The target is a COX assembly mitochondrial protein from Pentapetalae.

Target sequence: MDARGCERLHRALIECHRRVPSDLARASACRHLNSALAQCLVSEVCPDESEAVRSLCASGGTDLKRSQCRQAQLDLSVCLASHQRD

Starting nanobody, numbered sequentially along its chain: EVQLVESGGGLVQPGGSLRLSCAASDYTGFFFGMGWYRQAPGKGREFVAAIFVLDVTNYADSVKGRFTISRDNSKNTVYLQMNSLRAEDTAVYYCAARSGVRGGYDYWGQGTQVTVSS

Co-folded model of the target and the binder:
Amino acid sequence: MDARGCERLHRALIECHRRVPSDLARASACRHLNSALAQCLVSEVCPDESEAVRSLCASGGTDLKRSQCRQAQLDLSVCLASHQRD
Amino acid sequence: EVQLVESGGGLVQPGGSLRLSCAASDYTGFFFGMGWYRQAPGKGREFVAAIFVLDVTNYADSVKGRFTISRDNSKNTVYLQMNSLRAEDTAVYYCAARSGVRGGYDYWGQGTQVTVSS
Repeated sequence: MDARGCERLHRALIECHRRVPSDLARASACRHLNSALAQCLVSEVCPDESEAVRSLCASGGTDLKRSQCRQAQLDLSVCLASHQRD
Repeated sequence: EVQLVESGGGLVQPGGSLRLSCAASDYTGFFFGMGWYRQAPGKGREFVAAIFVLDVTNYADSVKGRFTISRDNSKNTVYLQMNSLRAEDTAVYYCAARSGVRGGYDYWGQGTQVTVSS
């Protein structure tokens, strides 16, 4: 995953925010760009964890599948948190 | 420009609940994550909870199952629901926000006092 791809989405989102005058309107009007940028960034910084959530949480199912999905979500949260600083 | 304002702190008895709020004053940019830290008197700052893009959440072990972080539909306000409060939860709680995937938290609030006392 190339950070330049996420950079283009970031610029598009900022332009969308500039065109829409209020915070509440921006949340609706720019939501697809916000989601696309968020997905891009998560895949960039935590690619394996992001893929695991996508594959394991896509289907309904058994207690095992729900447990695997829950563990994948936890692993993603740990990965995202590890990019924080105090 | 961007300012984070915490509210909802106070005095509560053990076992009680409080809900903290953190509002961003100007949400024209993009926050990768927002979260809560706390600092008790004479101790260092401690991570409490974070919510990232796509509503991915993370909690310190000491608060799992008792605290819940969430965000409103406008994405301007983050909440910390604190249940089953204990004396050791007494601290000043700070809201923090992070604008990029690299680096640390860019913005910090002034803090709100939470006191759990019998």

All structures and binding outcomes here are computed predictions, not measurements.

True or false: relative to the starting design, V101L is predicted to favor binding.

Result: False; it is strongly disfavored. The binder's V101, in CDR3, rests against target L41 and V45, whereas the mutant cannot be placed reliably. Leucine is also hydrophobic, so its extra length or different branching may be the trouble. The starting design remains the incumbent, our best so far.

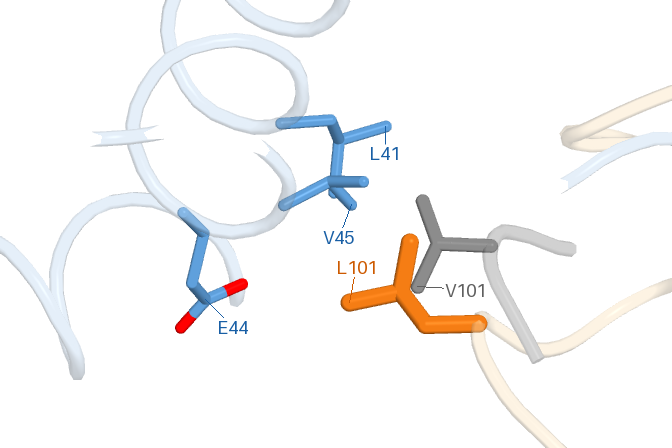
V101L beside target L41, E44 and V45, with the old side chain gray, the new one orange and target residues blue. These views use one predicted model apiece and draw its polar contacts as dashes; a bond that most other predictions lack is treated as absent in the text.

Is predicted binding worse or better with F32L?

Result: Far worse. In the binder's CDR1, F32 lies against target L41 and L80. With leucine, no dependable binding arrangement emerges, suggesting that bridging these residues takes the broad aromatic ring.

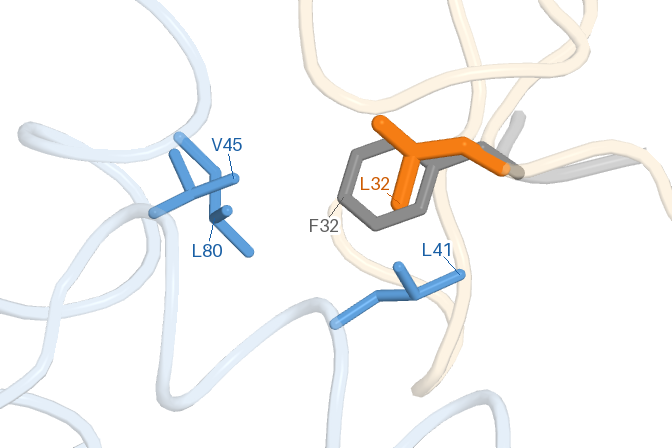
F32L with target L41, V45 and L80.

Will G103F let the modelled binder engage the target more strongly?

Result: No, less strongly. G103 in CDR3 only brushes target H83 and R85, and phenylalanine finds no lasting partner, although binder R98 gains contact with target Q84. The ring may cost the loop flexibility while giving little back.

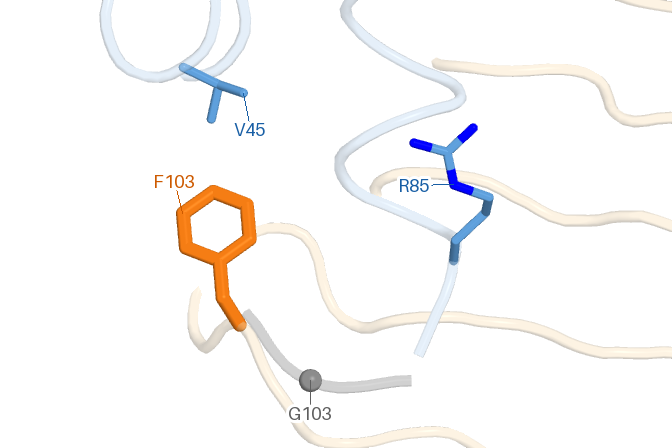
G103F with target V45 and R85.

True or false: F30L/V53L/L54G is expected to improve on the incumbent's binding.

Result: False; the prediction is far worse. Binder F30 nestles among target L13, L37, A38 and L41, while in CDR2, V53 meets target A38 and L54 covers target A38, Q39 and V42. The mutant has no convincing placement. Lost hydrophobic surface is a plausible cause, but we cannot single out a substitution.

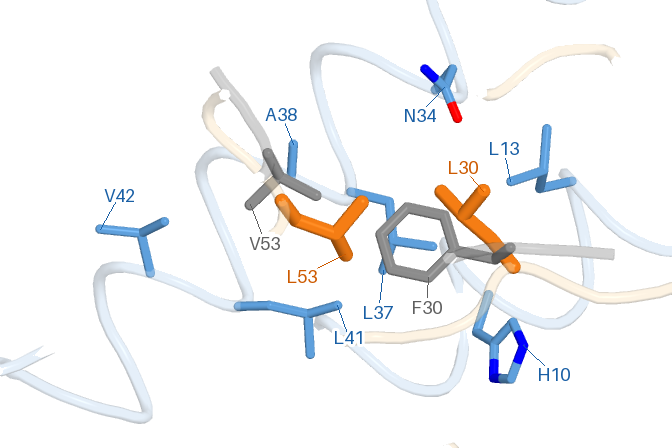
F30L and V53L with target H10, L13, N34, L37, A38, L41 and V42.

Is computed binding worse or better with V56I/R98G?

Result: Better, and this mutant becomes the incumbent. I56 in CDR2 keeps valine's contacts with target L76, S77 and L80, perhaps filling the space more fully. In CDR3, R98 only grazes target L80, H83 and Q84, and glycine still grazes Q84. Binder G104 gains a backbone-to-backbone hydrogen bond with target Q84, so removing arginine may help the loop settle. Either substitution could be responsible.

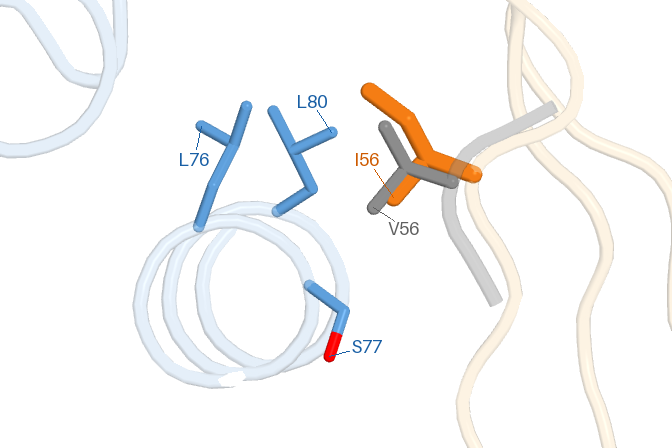
V56I with target L76, S77 and L80.

Will Y27G/G103A/G104D give stronger predicted engagement?

Result: No, much weaker. Binder A103 gains backbone hydrogen bonds with target H83 and R85 and leans on D86, but D104 loses glycine's bond to target Q84. In CDR1, position 27 gives up its faint contact with target R26, and G29 loses a backbone hydrogen bond to target H17. The losses apparently outweigh the gains.

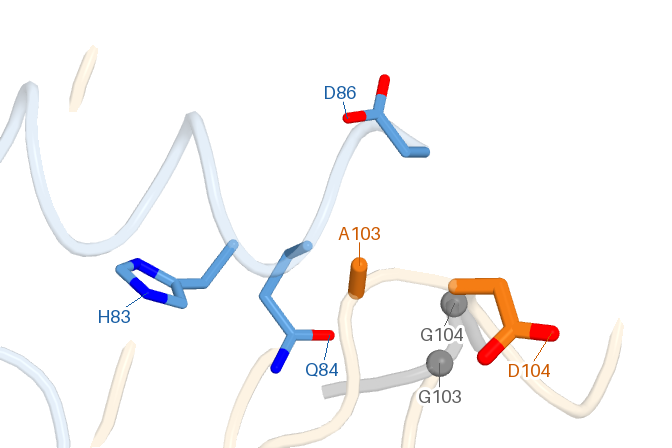
G103A and G104D with target H83, Q84 and D86.

True or false: relative to the incumbent, F31I/G33A/G98A is predicted to favor binding.

Result: True, and all three carry forward. Binder positions 31 and 33 have no consistent target contact before or after, and 98 still just skims target Q84. Elsewhere, the backbones of binder D26 and Y27 gain hydrogen bonds to target D23 and R26, though D26 also nears D23's like charge. Binder F32, F52 and N58 each lose some packing. These contacts do not clearly explain the gain, which may come from altered loop shape.

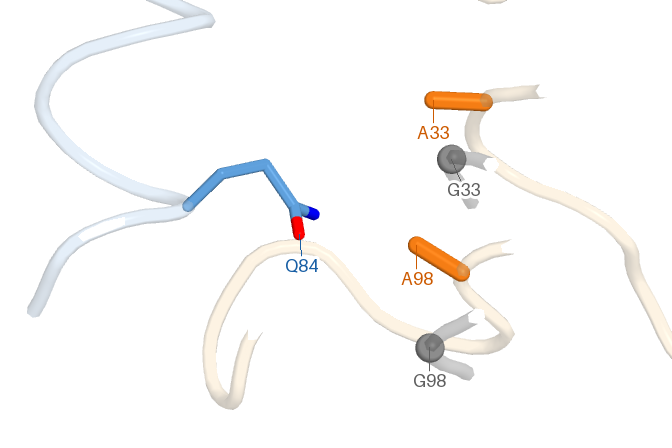
G98A and G33A with target Q84.

Is modelled binding worse or better with F52S/L54F?

Result: Far worse. The incumbent's F52 sits on target L80 and A81, and its L54 on target A38, Q39 and V42. The mutant's position on the target is uncertain. Serine removes a hydrophobic ring, while phenylalanine may crowd the leucine's site; either could spoil the fit of CDR2.

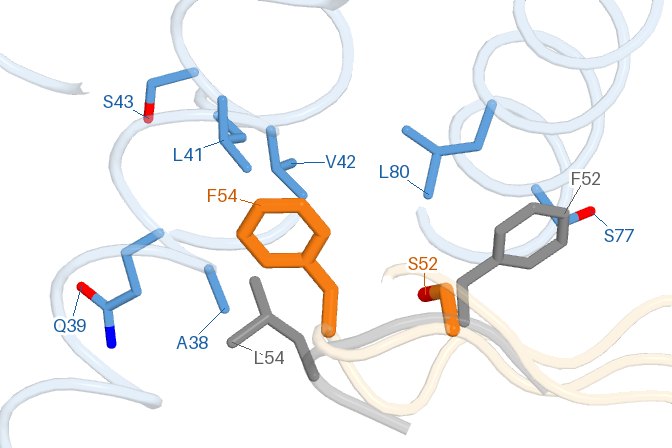
L54F and F52S, overlaid on the earlier design's pose, with target A38, Q39, L41, V42, S43, S77 and L80.

Will F30T/I56M/R102K let the binder engage more strongly in the prediction?

Result: No, far less strongly. Binder F30 reaches target L13, N34, L37, A38 and L41, but the smaller threonine keeps only L37. Binder M56 retains only target L76. Lysine preserves the charge at 102, yet loses arginine's salt bridge to target D2 and hydrogen bond to H83. Binder T28 also loses its bond to target H17. Although binder F32 regains target L80, the interface thins across all three loops.

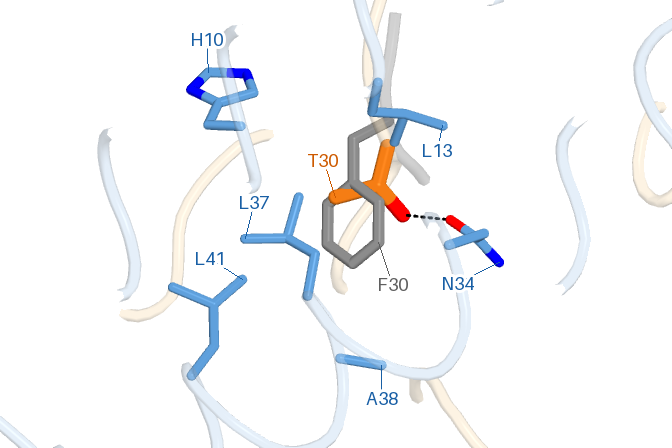
F30T with target H10, L13, N34, L37, A38 and L41.

True or false: F52Y/I56K/R102K is expected to bind better than the incumbent.

Result: False; predicted binding is far worse, with no trustworthy bound structure. The incumbent's F52 and I56 both touch target L80, and its R102 bonds to target D2 and H83. Burying a hydroxyl or a charge on the largely nonpolar patch around L80 may be costly, and losing arginine may contribute.

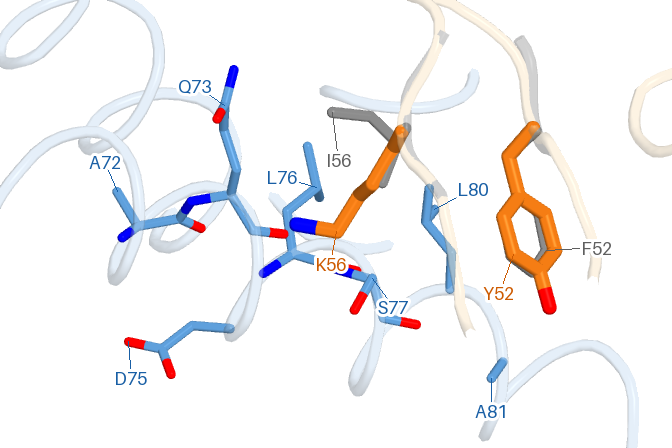
F52Y and I56K, overlaid on the earlier design's pose, with target A72, Q73, D75, L76, S77, L80 and A81.

Is predicted binding worse or better with Y105P?

Result: Better, giving us a new incumbent. Tyrosine and proline alike make only glancing contact with target Q84, and the gains appear elsewhere. Binder F52 now rests against Q84, binder G103 forms a backbone-to-backbone hydrogen bond with it, and binder R102 makes a salt bridge with target D86. Proline restricts the backbone and may hold CDR3 in a suitable shape.

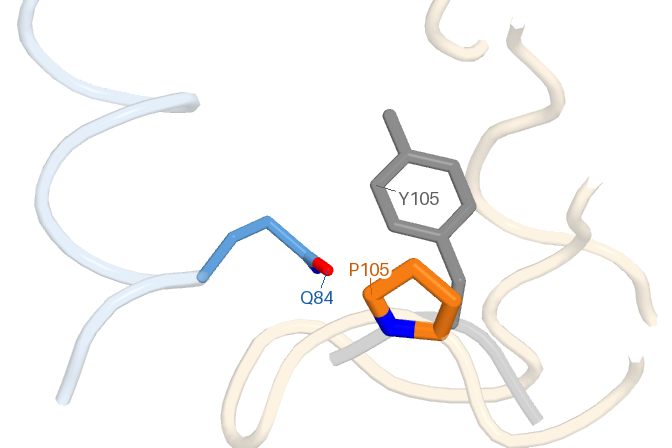
Y105P with target Q84.

Will N58E/V101H strengthen the computed interaction?

Result: No, it weakens it greatly. Binder N58 hydrogen-bonds to target S77, while binder V101 touches target L41 and V45 and bonds through its backbone to Q84. The mutant cannot be positioned with confidence. As with leucine, histidine may fit poorly in valine's space, though the new charge at 58 could also matter.

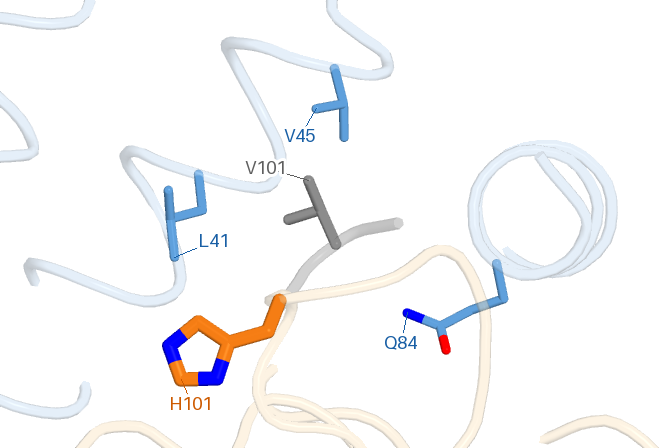
V101H, overlaid on the earlier design's pose, with target L41, V45 and Q84.

True or false: relative to the incumbent, I56F/A98S/R102G is predicted to favor binding.

Result: False; it is strongly disfavored. Binder F56 adds target Q73 to isoleucine's contacts, and binder S98 gains a hydrogen bond to target Q84. However, glycine at 102 forfeits arginine's bonds to target H83 and D86. Binder N58 loses its bond to target S77, and binder G103 and G104 lose backbone bonds to Q84. The new contacts seem a poor exchange for this polar network.

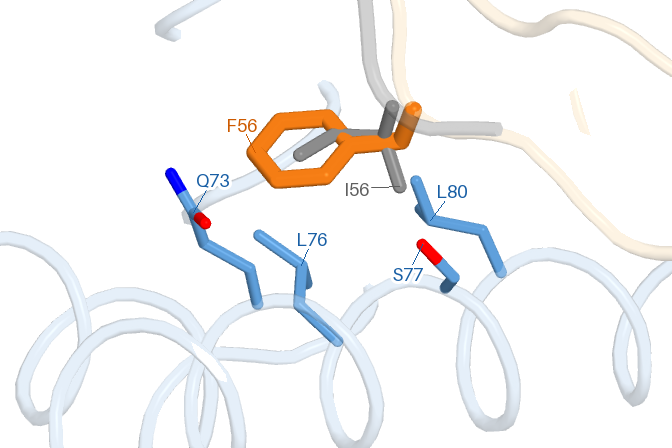
I56F with target Q73, L76, S77 and L80.

Is modelled binding worse or better with G100Q/G103H?

Result: Neither; it is about the same, so the incumbent stays. Both new residues preserve the glycines' backbone bonds to target Q84. Binder H103 adds a hydrogen bond to the backbone of target D86, while binder G104 loses one to Q84, and these changes may cancel.

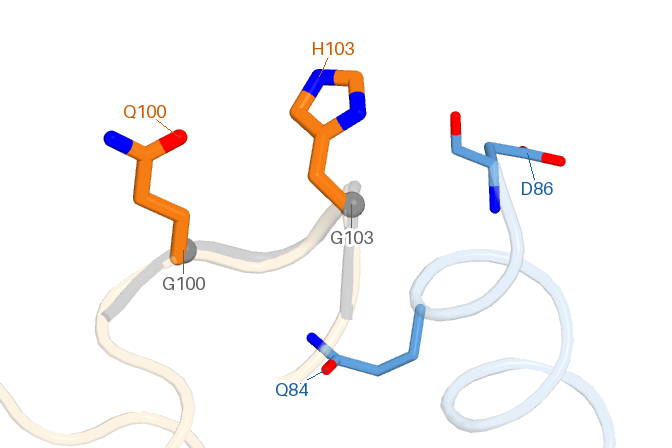
G103H and G100Q with target Q84 and D86.

Will D26K/G104D let the modelled binder engage more strongly?

Result: No, less strongly. Binder K26 keeps the backbone bond to target D23 and removes a like-charge pairing there. But binder D104 creates another near target D86, and binder R102 loses its salt bridge to that residue, plausibly because the new acid disturbs it. Binder G103 gains a backbone bond with target H83, while binder T28 loses its bond to target H17.

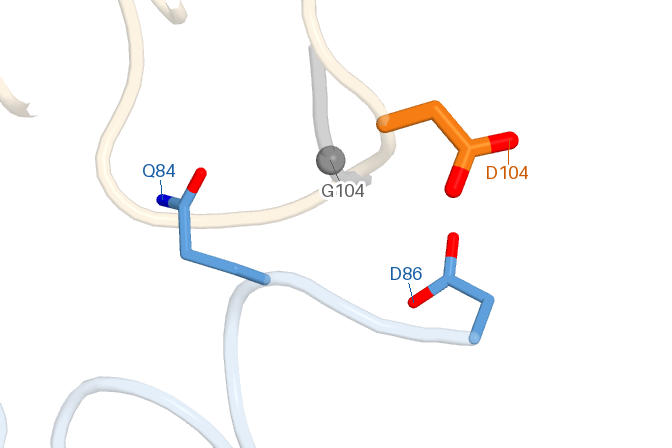
G104D with target Q84 and D86.

True or false: I56F/R102G is expected to improve on the incumbent's binding.

Result: False; the prediction is far worse. Binder F56 reaches target Q73 but leaves S77, and the bonds from binder R102 to target H83 and D86 vanish. Binder N58, G103 and G104 again lose hydrogen bonds. This pair therefore does harm without A98S, although we cannot divide the blame between its members.

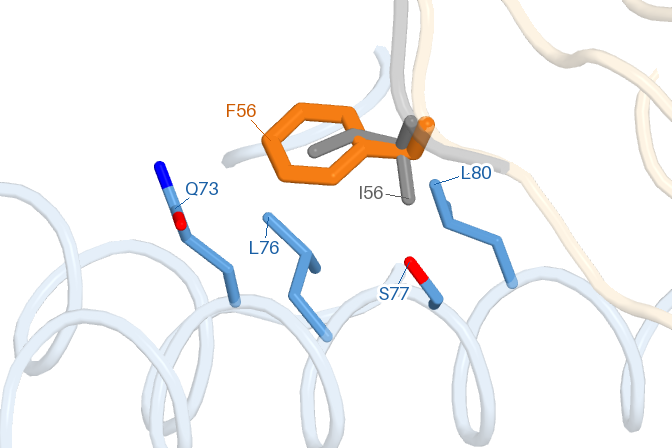
I56F beside target Q73, L76, S77 and L80.

The best design overall carries F31I/G33A/V56I/R98A/Y105P and is predicted to bind far better than the start, with a confidently modelled interface.

Final sequence: EVQLVESGGGLVQPGGSLRLSCAASDYTGFIFAMGWYRQAPGKGREFVAAIFVLDITNYADSVKGRFTISRDNSKNTVYLQMNSLRAEDTAVYYCAAASGVRGGPDYWGQGTQVTVSS

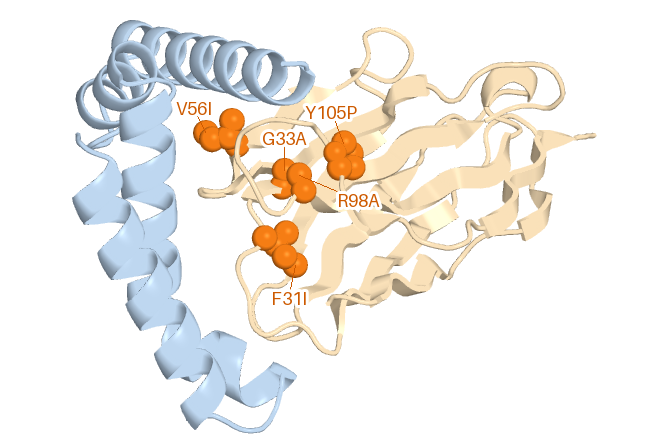
The whole final complex, with the target pale blue, the binder pale orange and side chains that differ from the start as orange spheres.

So what does this target want from a binder? The predictions favor closely fitted hydrophobic side chains against its helices: phenylalanines at binder positions 30, 32 and 52, with aliphatic V53, L54, I56 and V101, covering the surface around target A38, L41, V42 and L80. The evidence is clearest at binder positions 32 and 101, where even leucine fares far worse.

They also favor polar contacts around that patch: binder N58 to target S77, binder R102 to target H83 and D86, the CDR1 backbone to target H17 and D23, and the CDR3 backbone to target Q84. Proline at binder position 105 helps, probably through loop shape, and small residues at 98 accompany gains.

The predictions discourage phenylalanine at binder position 103. From combined substitutions, and so less certainly, they also discourage shrinking 30 or 52, placing long, charged or aromatic side chains at 56, replacing arginine at 102, and putting an acid at 104.